# Exploring a minibinder against a Flavobacteriaceae lipocalin-like protein

The target was a lipocalin-like domain-containing protein from Flavobacteriaceae.

Target sequence: MKKTLILILTFSPLTLLGQHLKCCETEKEVESYLSGKWKIKNSDSKTVYHYWFENGKGNLEDFEPVENGEEVIVEDDHSFVEIVKYENGFKLKYTYLYGNWISELKYLNSKKLILITDGKETEYYKIEE

Starting minibinder: SEDERLEKFIRKVRELVARAGSMSAEQLANQIEYLEFYIKYLEKKLKKGKLSPGERARAKYLAAVFREALEIFQKAYAAQ

Predicted starting complex, target first:
């Protein structure tokens, strides 16, 4: 009982209030926050994941930046992204050359993205442009 | 190079086209959906985009290849 209360107090209200920056109620809000460039957190990979939306149609390209400021596309396959609203959140349907997959949008704000694909979580951080 | 990446992409699509007769309805539906998305994307860039002559030529070429592939997948799907 006392140890449980101590653990609760170590989770500051600011940590919980930070979740008020958590998106989203609408697909348009998901578009706005998801748009931009992301990297996998705590990974040695140089891959950057670039999302952008054009008239509600989502796009994803993977690339690796190189020293001269150029961006080298890692995959030749441009993926298309659809935001699917369901009762308790959002899913992202990706369509690429060889198939499709669905990820659950677990968390999204201006700096952090967590996707669940086939039960596996991947956390990303947003790159300042 | 951009031309080398384009040819690699086209080769991947043509390999899938060659297998269209052995694809399931679900696989064919995915190919149709992807190619429709990409053709619309390319057509929008060609209509509205500020493309260099090289970028424009590559987009036109890719769109033509994809339209041909789409017809093949659509016919295969209808034969299911």
């Amino acid at each position: 009982m006392k140890k449980t209360l101590i653990l609760i107090l170590t989770f500051s209200p600011l940590t919980l209030l930070g979740q008020h920056l958590k998106c989203c109620e609408t697909e348009k809000e998901v578009e706005s926050y998801l748009s931009g460039k992301w990297k996998i957190k705590n990974s040695d990979s140089k891959t950057v994941y670039h999302y952008w939306f054009e008239n509600g149609k989502g796009n994803l390209e993977d690339f690796e930046p190189v020293e001269n400021g150029e961006e080298v596309i890692v995959e030749d396959d441009h993926s298309f992204v659809e935001i699917v609203k369901y009762e308790n959140g959002f899913k992202l349907k990706y369509t690429y050359l060889y198939g499709n997959w669905i990820s659950e949008l677990k968390y999204l704000n201006s700096k952090k993205l967590i996707l669940i694909t086939d039960g596996k979580e991947t956390e990303y951080y947003k790159i300042e442009e | 190079s951009e031309d080398e990446r384009l040819e690699k992409f086209i080769r991947k699509v043509r390999e899938l086209v060659a297998r269209a007769g052995s694809m399931s309805a679900e696989q064919l539906a995915n190919q149709i959906e992807y190619l429709e998305f990409y053709i619309k994307y390319l057509e929008k860039k060609l209509k509205k985009g500020k493309l260099s002559p090289g970028e424009r030529a590559r987009a036109k070429y890719l769109a033509a290849v994809f339209r041909e592939a789409l017809e093949i997948f659509q016919k295969a799907y209808a034969a299911q």

All structures and binding outcomes described here were computed, and none is an experimental measurement.

## Round 1: L16M/Q31N

Following L16M/Q31N, the target was predicted to be bound far more weakly than by the starting design, which was kept. Binder L16, in helix 1, had rested against target loop residues L97 and Y98, while Q31, in helix 2, had hydrogen-bonded to the L97 backbone. The variant could not be placed reliably. A shorter amide might miss that backbone, but either replacement could have been responsible.

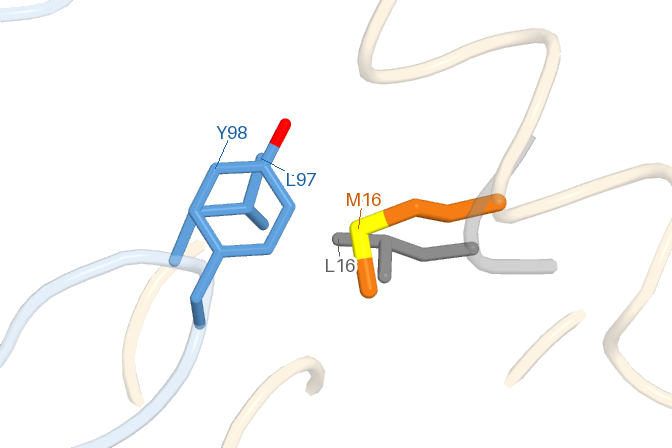
L16M beside target L97 and Y98, with the old side chain gray, the new one orange and target residues blue. These views use one predicted model apiece and draw its polar contacts as dashes; some don't hold up in repeat predictions, and the text doesn't count them.

## Round 2: F9V/Y41T

The F9V/Y41T variant was modelled as a far looser binder than the best design so far. Binder F9 had touched target L97, and Y41 had lain against W52, H78 and F80. No dependable complex emerged, plausibly because small, branched side chains could not cover the same surface as the rings.

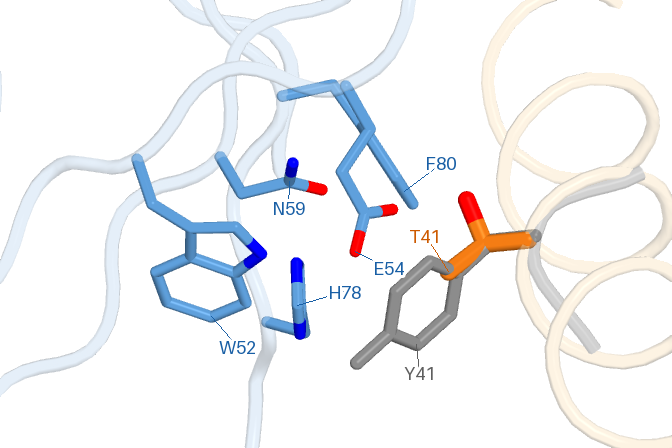
Y41T, laid onto the earlier design's pose, with target W52, E54, N59, H78 and F80.

## Round 3: Y34L

The binder with Y34L was expected to bind far less avidly than the best design so far, and its position on the target became uncertain. Binder Y34, in helix 2, had contacted target F80, T95, Y96 and L97 and hydrogen-bonded to the H78 backbone. Leucine is hydrophobic but has neither a ring nor a hydroxyl, so hydrophobicity alone seemed insufficient here.

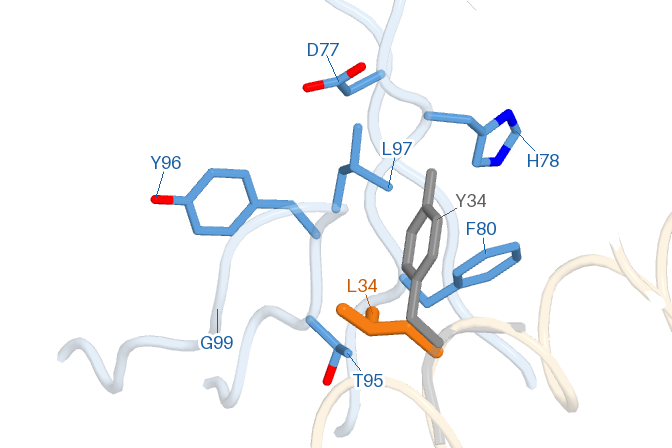
Y34L, laid onto the earlier design's pose, with target D77, H78, F80, T95, Y96, L97 and G99.

## Round 4: L16I/N30L

All told, the L16I/N30L variant bound far more weakly in the prediction, with no trustworthy arrangement on the target. Binder N30 had touched target G99 and hydrogen-bonded to N100, a bond that a leucine side chain cannot make. Isoleucine also changed the shape offered to target L97 and Y98, so the cause remained ambiguous.

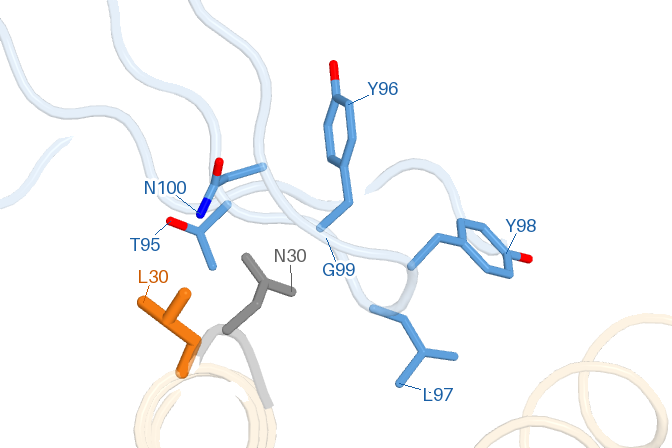
N30L beside target T95 through N100.

## Round 5: L16A/N30E/Q31L/F37W

Following L16A/N30E/Q31L/F37W, predicted binding fell far below that of the best design so far. The original residues had met the target's L97–N100 stretch and, through F37, its strand residues F80 and T95. These replacements shrank a hydrophobic side chain, added a charge, removed a hydrogen-bonding amide and enlarged a ring. Without a reliable complex, their effects could not be separated.

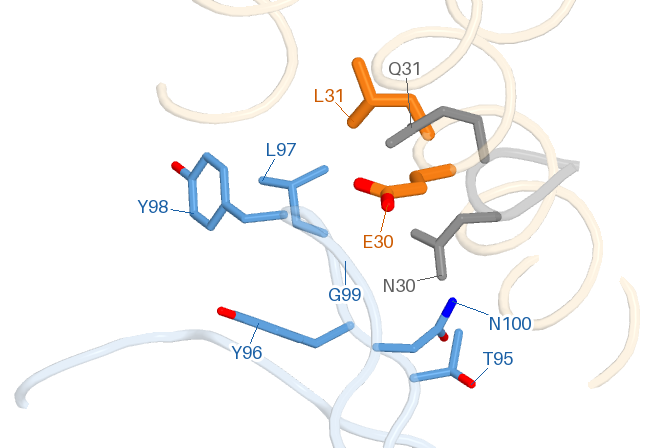
N30E and Q31L beside target T95 through N100.

## Round 6: V13M/L16F/Q31G/Y38L

V13M/L16F/Q31G/Y38L yielded a far looser predicted binder than the best design so far, with no settled binding mode. Binder V13 had only grazed target L97, whereas L16 and Q31 had engaged that loop and Y38 had lain against H78 and F80. Added bulk in helix 1, a helix-weakening glycine or the lost ring could each have contributed.

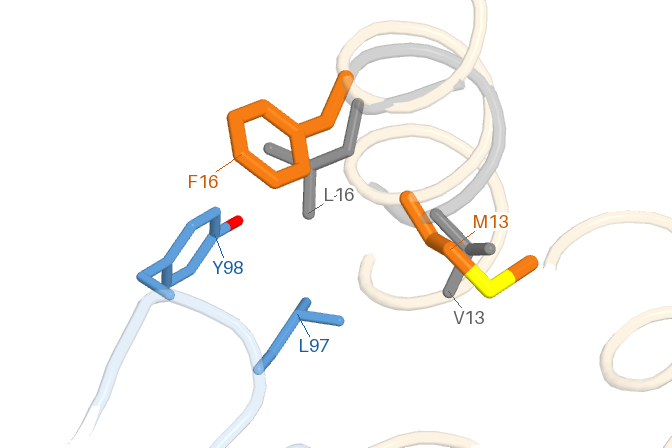
L16F and V13M, laid onto the earlier design's pose, with target L97 and Y98.

## Round 7: N30A/K44E

The binder with N30A/K44E was expected to bind about as avidly as the best design so far, and was not adopted. A30 only brushed target G99 and N100, and E44 lost the lysine's faint contact with target E54 and N55. Binder Y41 also left target W52. The hydrogen bond from N30 to N100 therefore appeared dispensable.

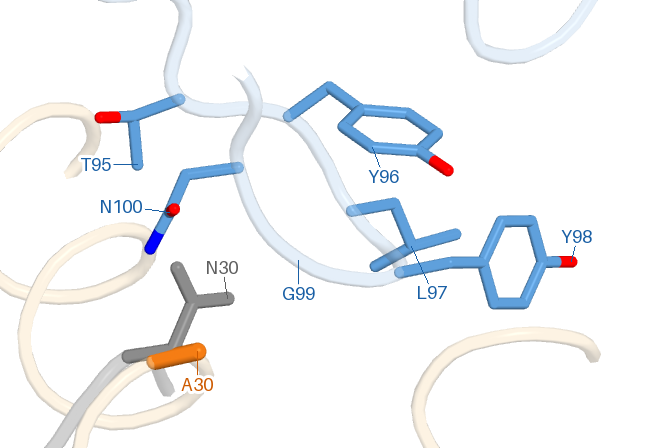
N30A beside target T95 through N100.

## Round 8: Y34S/Y41Q

Overall, the Y34S/Y41Q variant was computed to bind far more weakly, and could not be positioned with confidence. Both binder tyrosines had contacted target H78 and F80. Serine and glutamine can still form hydrogen bonds, but probably could not replace the broad surfaces of the rings.

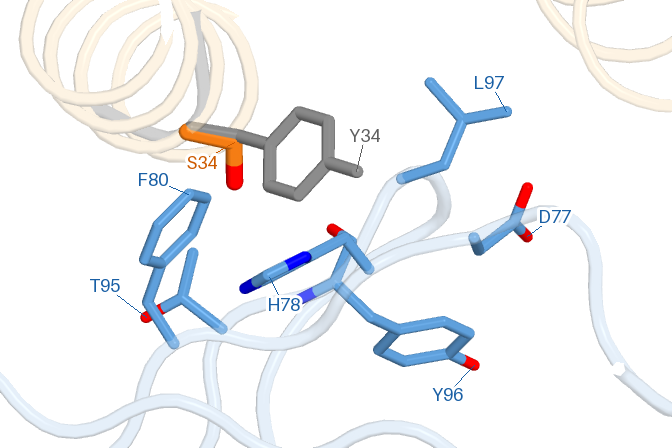
Y34S, laid onto the earlier design's pose, with target D77, H78, F80, T95, Y96 and L97.

## Round 9: F37L

Following F37L, the target was predicted to be bound better, and this variant became the best design so far. Binder L37 kept the phenylalanine's contacts with target F80 and T95, and binder E33 no longer sat close to the similarly charged target E82. The smaller side chain may have let helix 2 settle more comfortably against the strands.

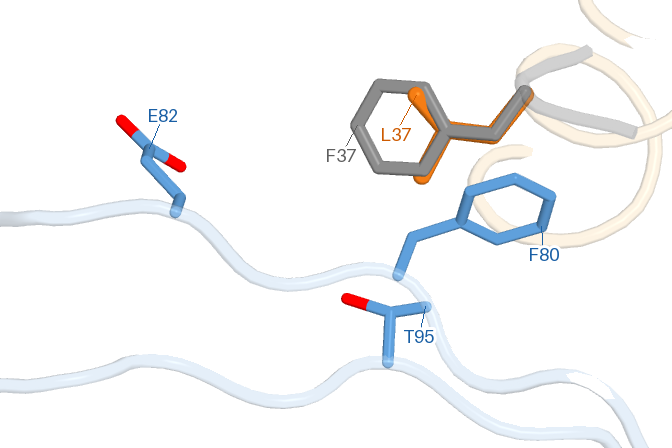
F37L beside target F80, E82 and T95.

## Round 10: K44R/K45R

The K44R/K45R variant was modelled as about as tight a binder as the best design so far, so only F37L was carried on. Binder R44 turned a marginal contact into a salt bridge with target E54, while position 45 had no lasting target contact before or after. Exposed salt bridges compete with water, which may explain why this one brought no clear gain.

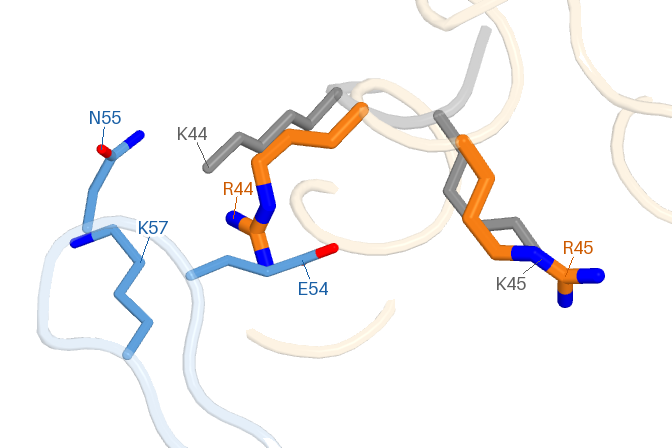
K44R and K45R with target E54, N55 and K57.

## Round 11: F9I/Y38E

The binder with F9I/Y38E was expected to bind far less avidly than the best design so far. Binder position 9 shifted from target L97 to D76, and K12 gained contact with target Y98. E38 still touched target H78 and F80 and added a hydrogen bond to H78. Placing a carboxylate against aromatic surface may have cost more than that bond returned, though F9I could also have mattered.

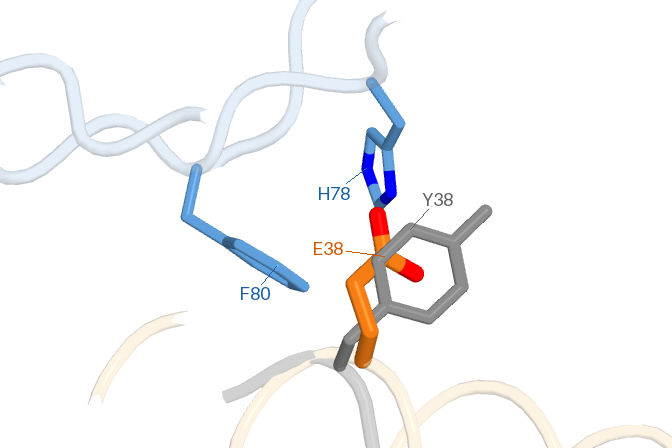
Y38E beside target H78 and F80.

## Round 12: K8R/F9L/E33D/K44R

Taken together, K8R/F9L/E33D/K44R strengthened predicted binding, and all were carried forward. Unlike the lysine before it, binder R8 reached target D76 and formed a salt bridge. R44 paired with target E54, and N30 gained a hydrogen bond to the target's Y96 backbone.

Meanwhile, L9 only skimmed target D76, D77 and L97, and the shorter D33 gave up a salt bridge with target K93 and contact with T95. Arginine's reach toward the acidic loop was a plausible benefit, but no replacement was tested alone.

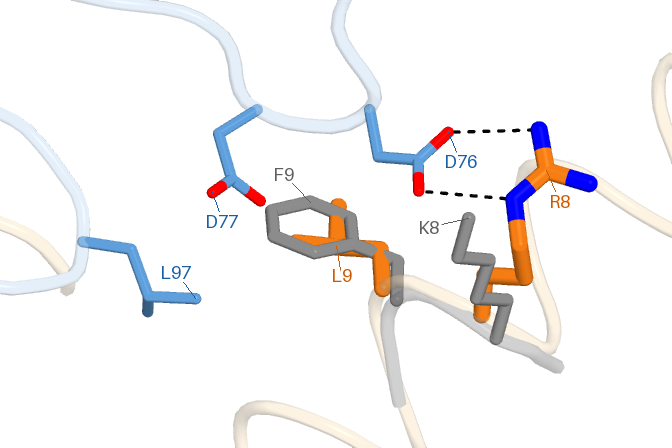
F9L and K8R with target D76, D77 and L97.

## Round 13: K12I/Y38S

Following K12I/Y38S, the target was predicted to be bound far worse than by the best design so far. Binder I12 touched target L97 and Y98 but could not keep the lysine's salt bridge with D76. S38 retained target F80 and lost H78. The disruption spread: binder L16 left Y98, and Y34 lost T95 and its bond to the H78 backbone, suggesting that these contacts depended on their neighbours.

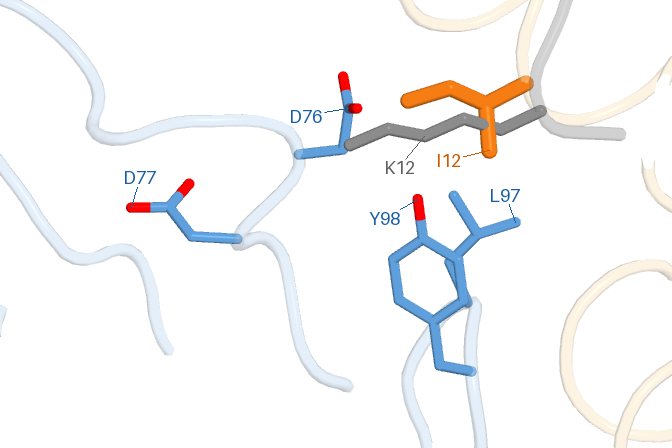
K12I with target D76, D77, L97 and Y98.

## Round 14: R5G/R8D/L16Q/N30D

R5G/R8D/L16Q/N30D produced a looser modelled binder than the best design so far. Binder G5 lost the arginine's salt bridge with target E61 and contact with I73, and D8 lost target D76. Q16 kept only target Y98, and D30 only the hydrogen bond to N100. Binder Y34 again lost T95 and its H78 bond. Removing positive charge opposite an acidic patch probably contributed.

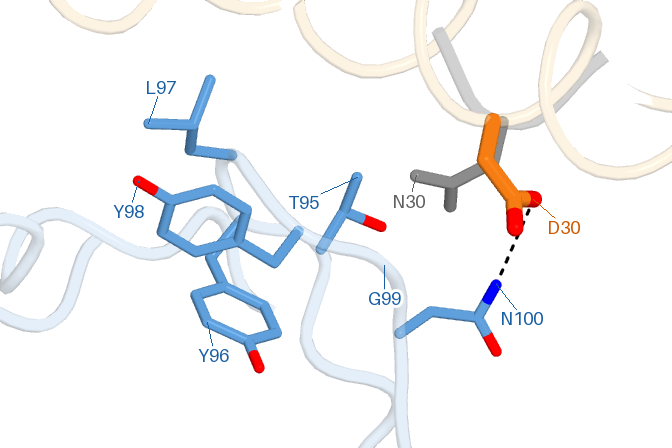
N30D beside target T95 through N100.

## Round 15: V13L/L16F/L37I/R44H

The binder with V13L/L16F/L37I/R44H was expected to bind far less avidly than the best design so far. Binder F16 and I37 kept their predecessors' partners, while L13 lost a faint contact with target L97. H44 touched target N55, leaving the E54 salt bridge to binder K45, and Y41 lost target W52. These modest changes did not explain so large a drop.

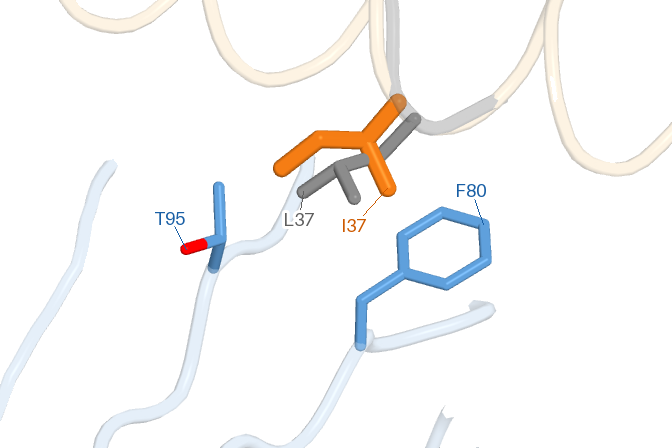
L37I beside target F80 and T95.

## Round 16: K40D/F66L

All told, the K40D/F66L variant bound more strongly in the prediction and became the best design so far. Binder K40 had lacked a stable partner, whereas D40 formed a salt bridge with target K57. Binder R5 gained contact with target D76 and hydrogen bonds to the E75 and D76 backbones, while N30 lost its bond to Y96. The charge reversal was the likelier cause, although F66L, in helix 3 and without steady target contact, could have acted indirectly.

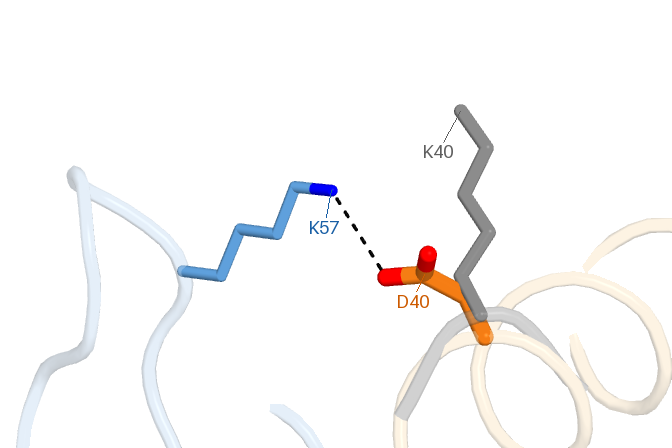
K40D beside target K57.

## Round 17: Y34Q

Following Y34Q, predicted binding was far weaker than for the best design so far, and no credible complex was found. Glutamine can donate a hydrogen bond, but lacks the ring that had spanned target F80, T95, Y96 and L97. Together with Y34L, this suggested that neither a polar nor an aliphatic side chain could supply tyrosine's combination of shape and hydrogen bonding.

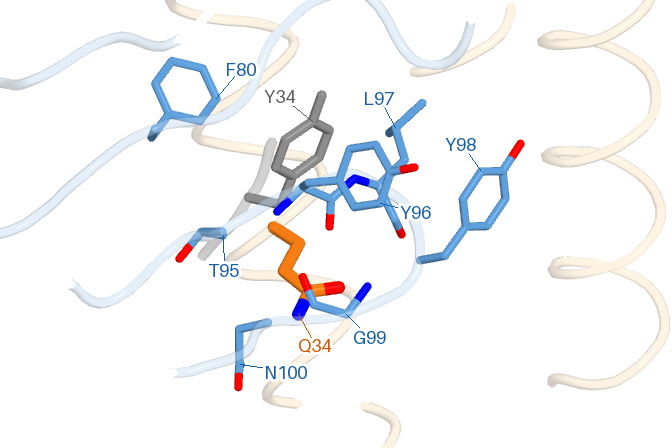
Y34Q with target F80 and T95 through N100.

## Round 18: L37W/D40K

The L37W/D40K variant was computed to be a looser binder than the best design so far. Binder W37 kept target F80 but exchanged T95 for K57 and E82, and K40 forfeited the K57 salt bridge. Binder Y41 lost target N59, while R44 moved away from the like-charged K57. Both the added bulk and the lost charge pairing could have hurt.

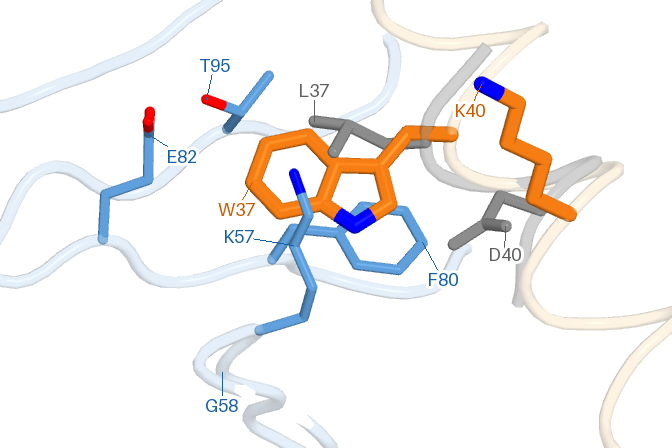
L37W and D40K with target K57, G58, F80, E82 and T95.

## Round 19: L37W

The binder with L37W alone was expected to bind less avidly than the best design so far, and was set aside. W37 still contacted target F80 and T95. Binder R5 lost its E75 backbone bond, and both R5 and L9 lost close packing with target D76, although R5 regained E61 and N30 regained Y96. The larger ring may have shifted the whole binder, consistent with leucine's earlier advantage over phenylalanine.

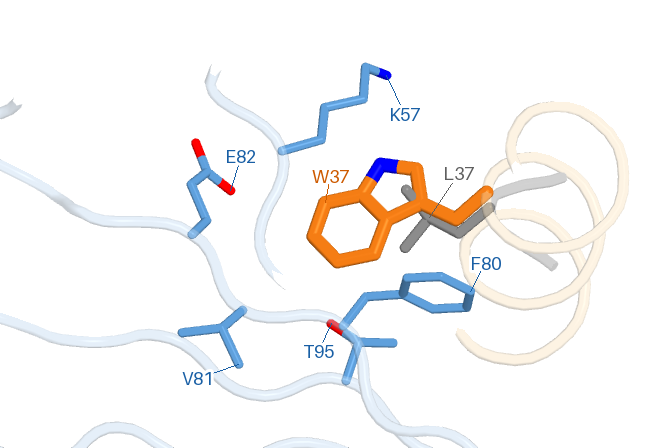
L37W with target K57, F80, V81, E82 and T95.

## The final design

The overall best came from round 16 and carried K8R/F9L/E33D/F37L/K40D/K44R/F66L. It was predicted to bind far better than the starting design, with a confidently modelled interface.

Final sequence: SEDERLERLIRKVRELVARAGSMSAEQLANQIDYLELYIDYLERKLKKGKLSPGERARAKYLAAVLREALEIFQKAYAAQ

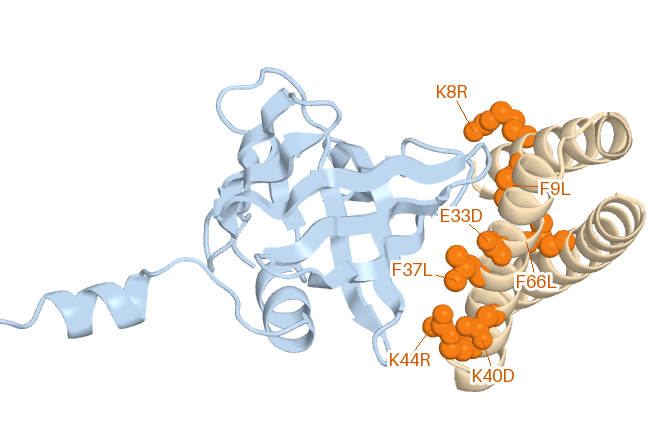
The whole final complex, with the target pale blue, the binder pale orange and side chains that differ from the start as orange spheres.

## What the target wanted from a binder

The predictions favored an aromatic core on binder helix 2. Y34 had the clearest support, lying against target F80 and T95–L97 while bonding to the H78 backbone. Y38 and Y41 extended that surface over target H78 and F80, with Y41 also reaching W52 and N59, though they were only replaced in combinations. At position 37, leucine was preferred to phenylalanine or tryptophan.

Around this core, the favored designs kept binder L16 against target L97 and Y98, and Q31 bonded to the L97 backbone. They also matched local charge: R5, R8 and K12 faced the target's acidic E75–D77 loop, D40 paired with target K57, and R44 with E54, although the last pairing showed no clear benefit when first introduced. Binder N30 appeared less important.

The predictions argued against replacing the interface tyrosines with smaller or charged residues, adding bulk at position 37, or stripping positive charge from helix 1. A new hydrogen bond or salt bridge was not enough to signal stronger predicted binding.